User: How does a nanobody grip a helical surface where a few greasy side chains lie among charged and polar ones? The target is SatD from Bacillota bacterium.

Target sequence: MKLFAVITGDVIDSKKHPEIMETLKDKLSQIQVSGLYTPFCVSRGDELQAVCDNLPLLPVIIRNLRYACLPLKIRIGVGIGSIDTPDPGANSWDMTGPSFVLARRALDSIKKSKNPETVLASDDLLFDRIFNAVYSLVDTIAGGWTMAQWEAIQTYDTQRTFVKAAGELKIAWQNVRKRCQAAKWDVIKKVEEDLAILLEEKFVNDKF

Starting nanobody: EVQLVESGGGLVQAGGSLRLSCVASGITDGIYAMAWYRQPPGNERDWVATIVFTFKFYADSVKGRFTVSRDNAKNTLYLQMNSLEPEDTATYYCWDIERNIWGQGTLVTVSS

A model of the two together, with the target as the first chain:
């Protein structure tokens, strides 16, 4: 049975500045990542959700979602499981299945958190504990990133060299490097790559 | 200490133009998520425009007339206001969303 990752989130303090919340749909439309089975869609004004069918890309999709939502901060719950009636490209809010139940459970577990967090739930509680232990550290580090650092990281990740990223950002390449170094991007990138391997082995190859 | 100072307000006739500036001091890495709000006399603050990275968003009441921009070399946010109407009369405030800091405001008065 094919497994999906349902990514569900809500905006922290969404009621404080409702005018900024109105921009959320446009911000989400800018997420273009291979591996989205459905696009991110907003419901009830401040909740967002998509389905991912390329599980190794889950860390990259999470980071792209957080970047797209800036300066809004979000809590993210991820559920890995089956979907009752998979429909690629559809609005995931119209879909059901175990993966959605798990995503909601994960998000509900952090709904009172003061900080932007990511929590995953699957049928494998050991995997969940490992993934969530790692992501608590990832979220702590990324939670400290300035918007300048976010921009440098995301542009460098796309452009692959400091010089190309600097050309896009119209700053010196040494400033791109310094921002990425201050953000500990090399560490986070390595973690994302290792988590991609674990997700593939656990849920695609069913090895453990 | 990080501070925002608005300027460029004043008295202008309906149909005229003004450019507001918001200078951010005490910032070394630039301004990336900024907004303009306005408070008409005797009313609540209303959202006007937001800029996040390169993306620009406007309230319906100002679309096509107002343009938000920034210059990170000068740490300055701008609001270009064209085709001004008496209903645009307000104190205009800038807000650094990332840092949660407001400026003191600059008064714009649009006369008939």
């Amino acid at each position: 049975m094919k497994l999906f990752a349902v990514i569900t989130g809500d905006v922290i303090d969404s009621k404080k500045h409702p005018e900024i919340m109105e921009t959320l749909k446009d911000k989400l439309s800018q997420i273009q990542v291979s591996g989205l089975y459905t696009p991110f869609c907003v419901s009830r004004g401040d909740e967002l959700q998509a389905v991912c069918d390329n599980l190794p890309l889950l860390p990259v999709i999470i980071r792209n979602l957080r970047y797209a939502c800036l300066p809004l901060k979000i809590r993210i719950g991820v559920g890995i499981g089956s979907i009752d009636t998979p429909d690629p490209g559809a609005n995931s809010w119209d879909m059901t299945g175990p993966s959605f139940v798990l995503a909601r459970r994960a998000l509900d577990s952090i709904k009172k958190s003061k900080n932007p967090e990511t929590v995953l739930a699957s049928d494998d509680l050991l995997f969940d504990r490992i993934f969530n232990a790692v992501y608590s550290l990832v979220d702590t580090i990324a939670g400290g990133w300035t918007m300048a650092q976010w921009e440098a990281i995301q542009t460098y990740d796309t452009q692959r060299t400091f010089v190309k990223a600097a050309g896009e950002l119209k700053i010196a390449w040494q400033n791109v490097r310094k921002r990425c170094q201050a953000a500990k991007w090399d560490v986070i990138k390595k973690v994302e790559e290792d988590l991609a391997i674990l997700l593939e082995e656990k849920f695609v190859n069913d090895k453990f | 200490e990080v501070q925002l100072v608005e300027s460029g307000g004043g008295l202008v006739q309906a149909g005229g133009s003004l450019r507001l500036s918001c200078v951010a001091s005490g910032i070394t890495d630039g301004i990336y998520a900024m907004a303009w709000y306005r408070q008409p006399p005797g009313n609540e603050r209303d959202w006007v425009a937001t800029i996040v990275f390169t993306f620009k968003f406007y309230a319906d009441s100002v679309k096509g007339r107002f343009t938000v921009s920034r210059d990170n070399a000068k740490n300055t946010l701008y609001l270009q206001m064209n085709s001004l109407e008496p209903e645009d009369t307000a104190t205009y405030y800038c807000w650094d969303i990332e840092r949660n800091i407001w400026g003191q405001g600059t008064l714009v008065t649009v006369s008939s």

Expert: It has to cover the nonpolar patches without stranding the polar groups beside them. Initially, its CDR1 and CDR2 loops meet the target around P71 and M147, while CDR2, CDR3 and the framework line the stretch from H17 to Q30. All structures and binding effects here are computed, and none is measured. Numbering runs sequentially along each chain, with no antibody scheme.

User: With the starting nanobody as the current lead, what does F53Y/F57Q/I97D do?

Expert: It is predicted to weaken binding sharply, and no reliable pose emerges. In the lead, CDR2's F53 rests against target Y67, L70, M147 and E151, F57 against T23 and K27, and CDR3's I97 against I20 and P71. Burying aspartate in that last, nonpolar spot could be costly, but all three replacements add polarity and any could contribute.

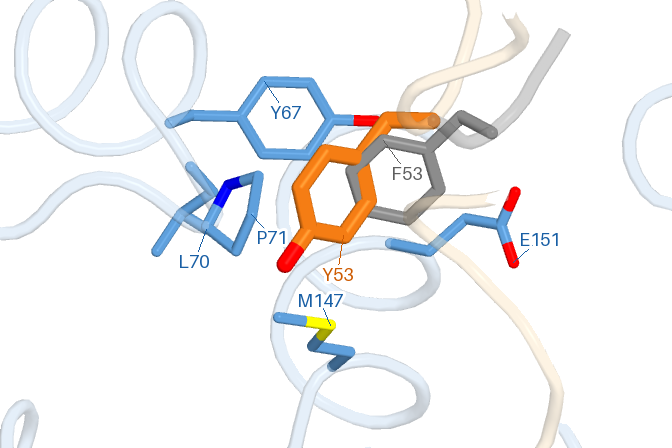
F53Y near target Y67, L70, M147 and E151, with the old side chain gray, the new one orange and target residues blue. The close-ups each come from a single predicted structure, whose polar contacts are dashed; the text counts only contacts that most of the models share.

User: How about Y32M/F53R/E98W?

Expert: It underperforms badly in silico, with no dependable pose. The lead's Y32, in CDR1, hydrogen-bonds to target R179, and its E98, in CDR3, to the backbone of M147. Both bonding groups go, while arginine brings charge into F53's largely hydrophobic surroundings. Their effects cannot be separated.

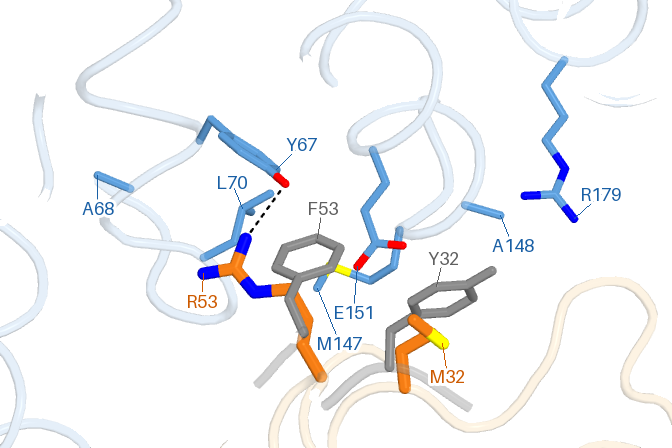
F53R and Y32M near target Y67, L70, M147, E151 and R179.

User: What happens with F53L/I97V?

Expert: Predicted binding weakens greatly, and the pose is again uncertain. Both side chains stay hydrophobic but shrink, so greasiness alone seems insufficient. One or both may need their original shape to cover the target around L70 and P71.

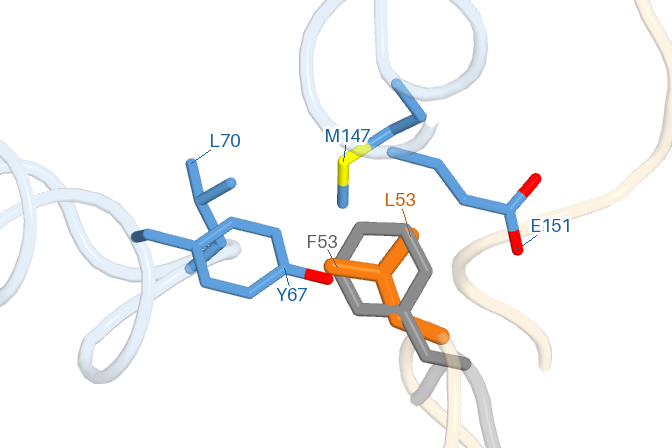
F53L beside target Y67, L70, M147 and E151.

User: And A33L by itself?

Expert: That replacement underperforms heavily in silico, leaving no trustworthy pose. A33, in CDR1, tucks its methyl group against target P71 and M147. Leucine suits them chemically, so the likely trouble is lack of room.

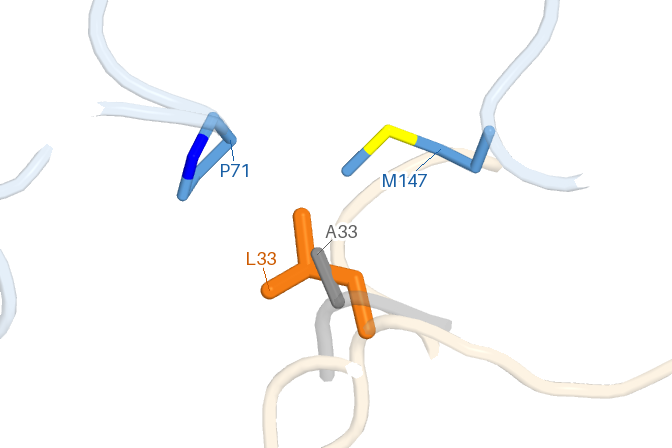
A33L next to target P71 and M147.

User: What does Y32M do alone?

Expert: It is predicted to strengthen binding and becomes the current lead. Methionine keeps tyrosine's packing against target M147 and A148 but gives up the E151 contact and the R179 hydrogen bond. Elsewhere, framework Y37 now packs against target E19. A flexible, nonpolar chain may seat better here than a rigid ring, although the contacts do not fully explain the gain.

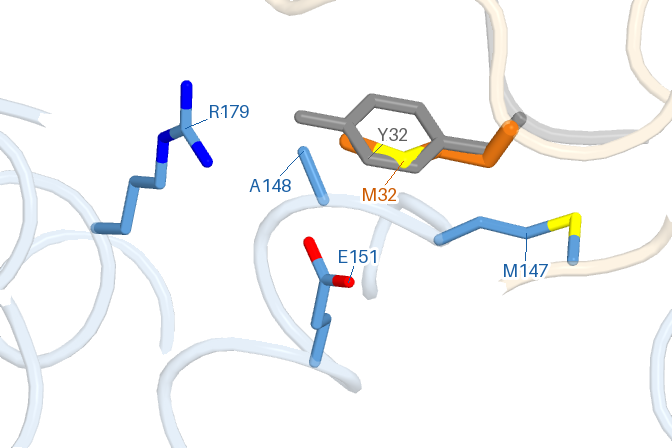
Y32M among target M147, A148, E151 and R179.

User: How does D29S fare on that lead?

Expert: It underperforms in silico. D29, in CDR1, leans on target A148, whereas serine only grazes A148 and R179. Losing both reach and a negative charge near that arginine may account for it.

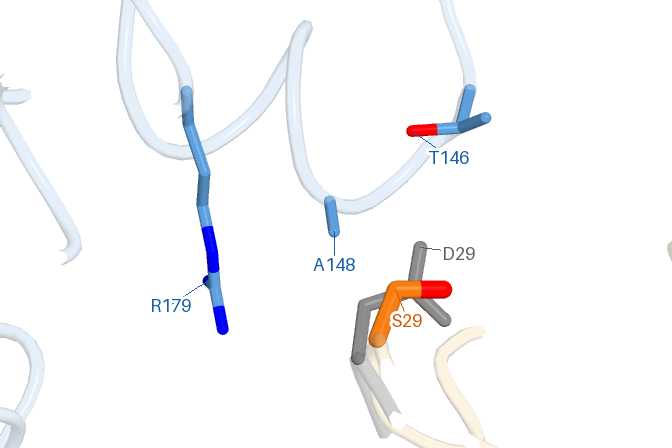
D29S near target T146, A148 and R179.

User: What about V52Y/F57S/E98Q?

Expert: Binding is predicted to weaken severely, with no settled pose. A large ring replaces CDR2's V52 against target P71, serine removes most of F57's packing surface, and E98 loses its charge beside the target's M147 backbone. Crowding, lost coverage or a poorer hydrogen bond could each be responsible.

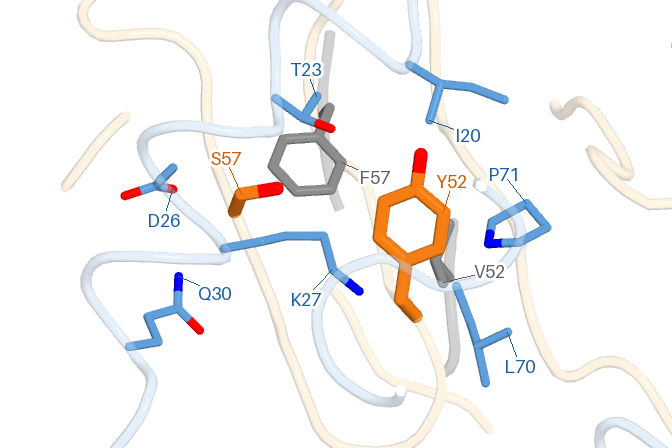
V52Y and F57S near target I20, T23, K27 and P71.

User: And T54S?

Expert: Predicted binding is essentially unchanged, so the lead stays. Neither threonine nor serine at this CDR2 position touches the target consistently, which fits the methyl group mattering little. The binder's Y37 loses its packing on target E19 at no evident cost.

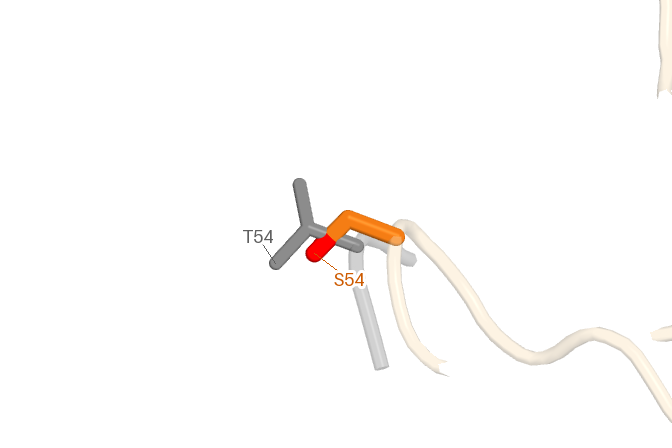
T54S, with no target residue close enough to be drawn.

User: What comes of A33R/V52T/I97L?

Expert: It underperforms by a wide margin in silico and finds no convincing pose. All three original residues touch target P71. Arginine adds bulk and charge, threonine adds a hydroxyl, and leucine moves a branch point. Given A33L, crowding at 33 is a reasonable suspect, though it is not isolated here.

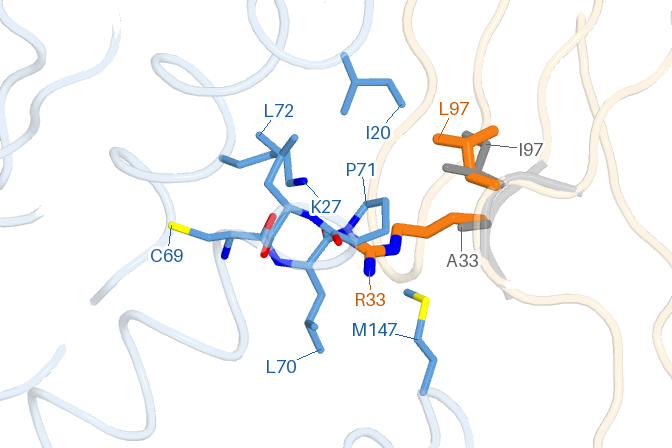
A33R and I97L near target I20, L70, P71 and M147, with the variant laid onto the earlier design's pose.

User: How does T28I/F55K do?

Expert: The pair outperforms the current lead in silico and takes its place. CDR1 position 28 has no stable target contact before or after. In CDR2, lysine packs on target Q30 as phenylalanine did, and its charge may suit nearby D26. The binder's D29 also gains packing and a hydrogen bond with target T146, perhaps through a shift in CDR1. Neither replacement can be credited alone.

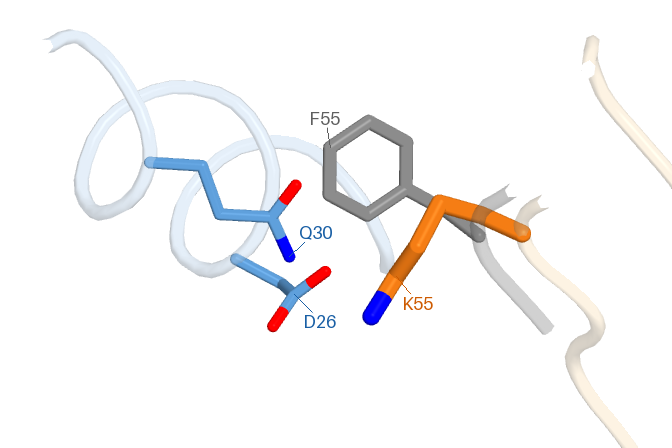
F55K beside target D26 and Q30.

User: What is the effect of M32D/K55Y/F57N?

Expert: It is predicted to weaken binding. Aspartate at 32 keeps contact with target M147 but loses A148 and sits close to E151, where like charges probably repel. Tyrosine at 55 only brushes K27 and Q30, while asparagine at 57 retains the T23 contact. Repulsion and looser packing may both contribute.

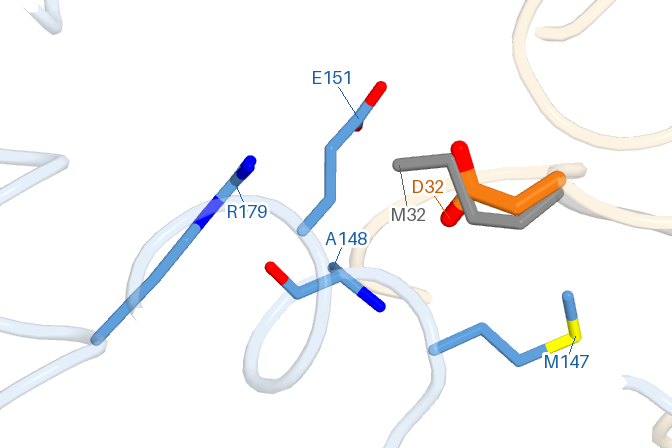
M32D near target M147, A148, E151 and R179.

User: What about W95R?

Expert: Arginine underperforms tryptophan in silico. W95, at the base of CDR3, packs against target H17 and I20, but arginine makes only glancing contact with H17 and E19. The opposite charge on E19 apparently cannot repay the loss of a broad ring over I20.

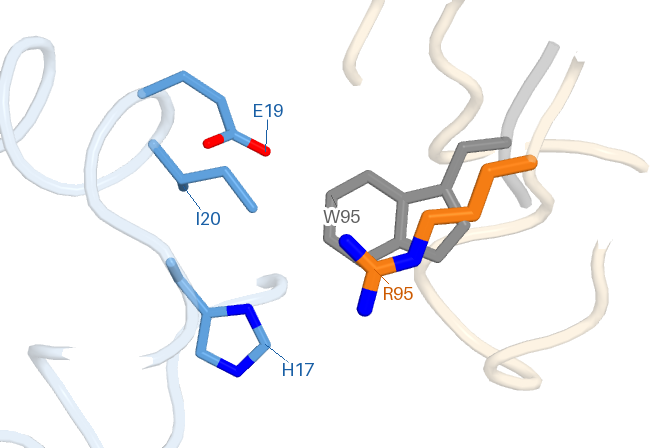
W95R near target H17, E19 and I20.

User: And D29N/F53Y?

Expert: Together they weaken predicted binding. Asparagine at 29 packs on target A148 and R179 but loses the T146 contacts and a backbone hydrogen bond with R179. Tyrosine at 53 gains a hydrogen bond to the M147 backbone, keeps Y67, M147 and E151, and lets go of L70. Either loss could matter. The pose survives, suggesting that F53Y alone may not explain the first round.

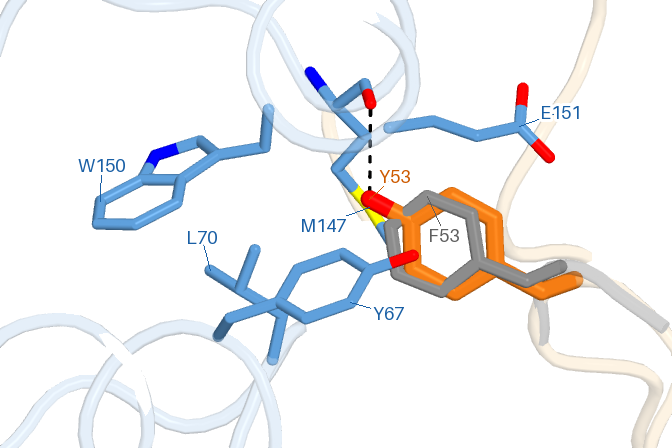
F53Y among target Y67, L70, M147, W150 and E151.

User: What does A33N do?

Expert: A steep weakening of binding is predicted, and no reliable pose remains. Asparagine puts a larger, polar group where alanine meets target P71 and M147. Since nonpolar leucine fares similarly, size is the simplest shared explanation.

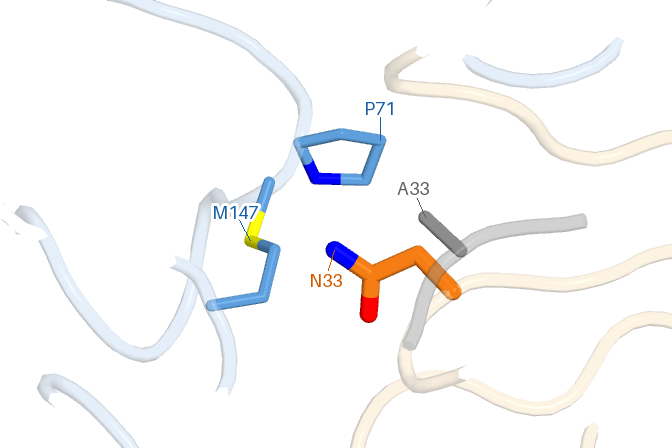
A33N against target P71 and M147.

User: How about V52M?

Expert: It performs about level with the lead in silico and is not carried forward. Methionine keeps valine's contact with target P71 and also reaches T23 and K27, while the binder's K55 forms a salt bridge with target D26. The added contacts bring no net gain, perhaps because ordering flexible side chains has a cost.

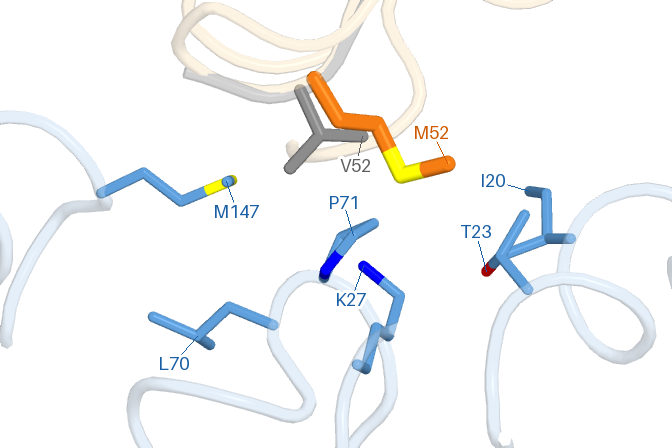
V52M near target I20, T23, K27 and P71.

User: What happens with D29L/K55Y/E98K?

Expert: It underperforms drastically in silico, without a credible pose. Leucine cannot form D29's side-chain hydrogen bond to target T146, tyrosine removes the positive charge near Q30, and lysine reverses the charge that faces the M147 backbone. Each is a plausible cause.

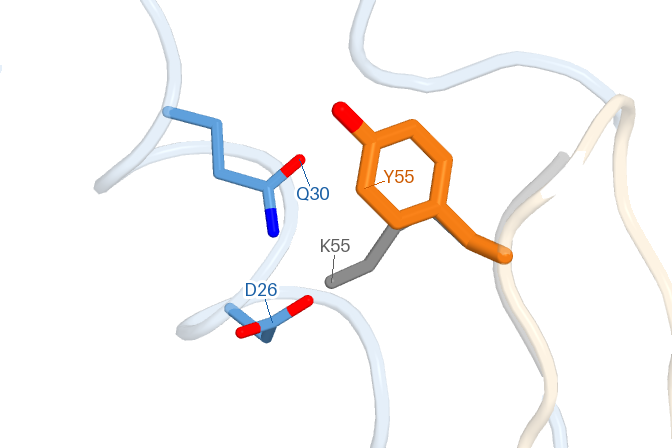
K55Y near target D26 and Q30, with the variant laid onto the earlier design's pose.

User: And T54S/F57Y/N100D?

Expert: This combination is predicted to strengthen binding, making it the current lead. Tyrosine at 57 preserves the ring's packing on target T23 and adds a hydrogen bond to D26. CDR3 position 100, previously without a regular contact, now places aspartate lightly against oppositely charged K16. S54 stays off the target and was neutral alone, so the other two are likelier contributors, in unknown shares.

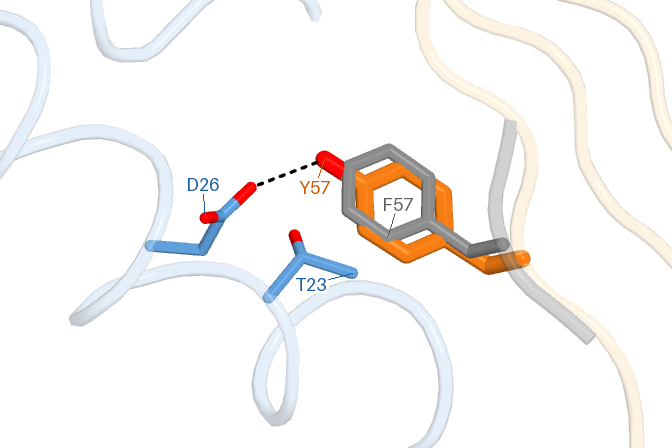
F57Y beside target T23 and D26.

User: How does M32Y/A33S/K55F fare?

Expert: It underperforms markedly in silico. Tyrosine at 32 regains target E151, serine at 33 keeps P71 but loses M147, and phenylalanine at 55 still meets Q30. The binder's W47 and Y57 gain contacts with target T23, D26 and Q30, but D29 loses T146 and A148. The binder may be tilting away from the M147 side, though no single replacement can be blamed.

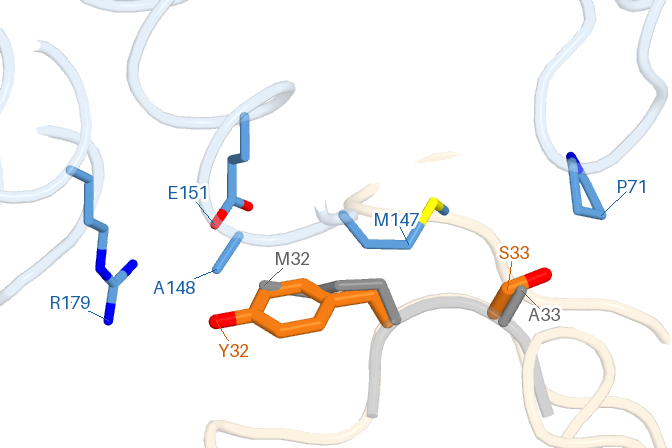
M32Y and A33S near target P71, M147, A148 and E151.

User: Which design comes out best overall?

Expert: The one carrying T28I/Y32M/T54S/F55K/F57Y/N100D. It far outperforms the starting nanobody in silico, and its interface is modelled with confidence.

Final sequence: EVQLVESGGGLVQAGGSLRLSCVASGIIDGIMAMAWYRQPPGNERDWVATIVFSKKYYADSVKGRFTVSRDNAKNTLYLQMNSLEPEDTATYYCWDIERDIWGQGTLVTVSS

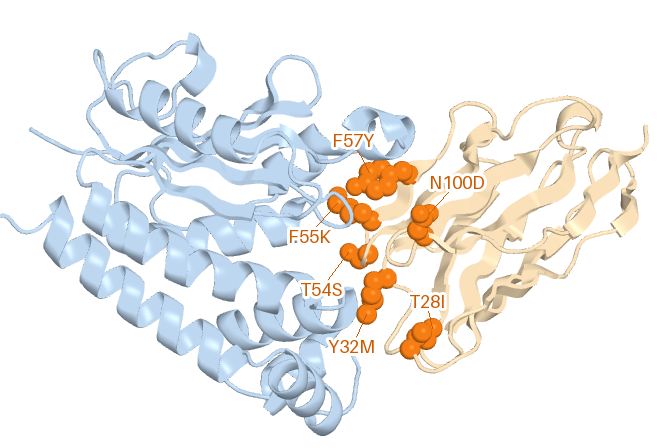
The final complex, with the target pale blue, the binder pale orange and side chains that differ from the start as orange spheres.

User: So what does this target want from a binder?

Expert: The predictions favor a snug nonpolar center over target P71 and M147. That means tiny A33, flexible M32, and valine or methionine at 52. F53 against Y67 and L70, and I97 against I20 and P71, look worth keeping, although they change only alongside other residues. W95 supplies a broad ring for target H17 and I20.

Around that center, the predictions favor matched polar groups: binder D29 for target T146, E98 for the M147 backbone, and Y57 for D26, with its ring on T23. K55 lies against target Q30, and framework Y37 and W47 cover E19. The clearest things to avoid are enlarging position 33, swapping D29 for serine and trading W95 for arginine. With less certainty, the predictions also discourage an acid at 32 near target E151, and smaller or charged side chains at 53 and 97.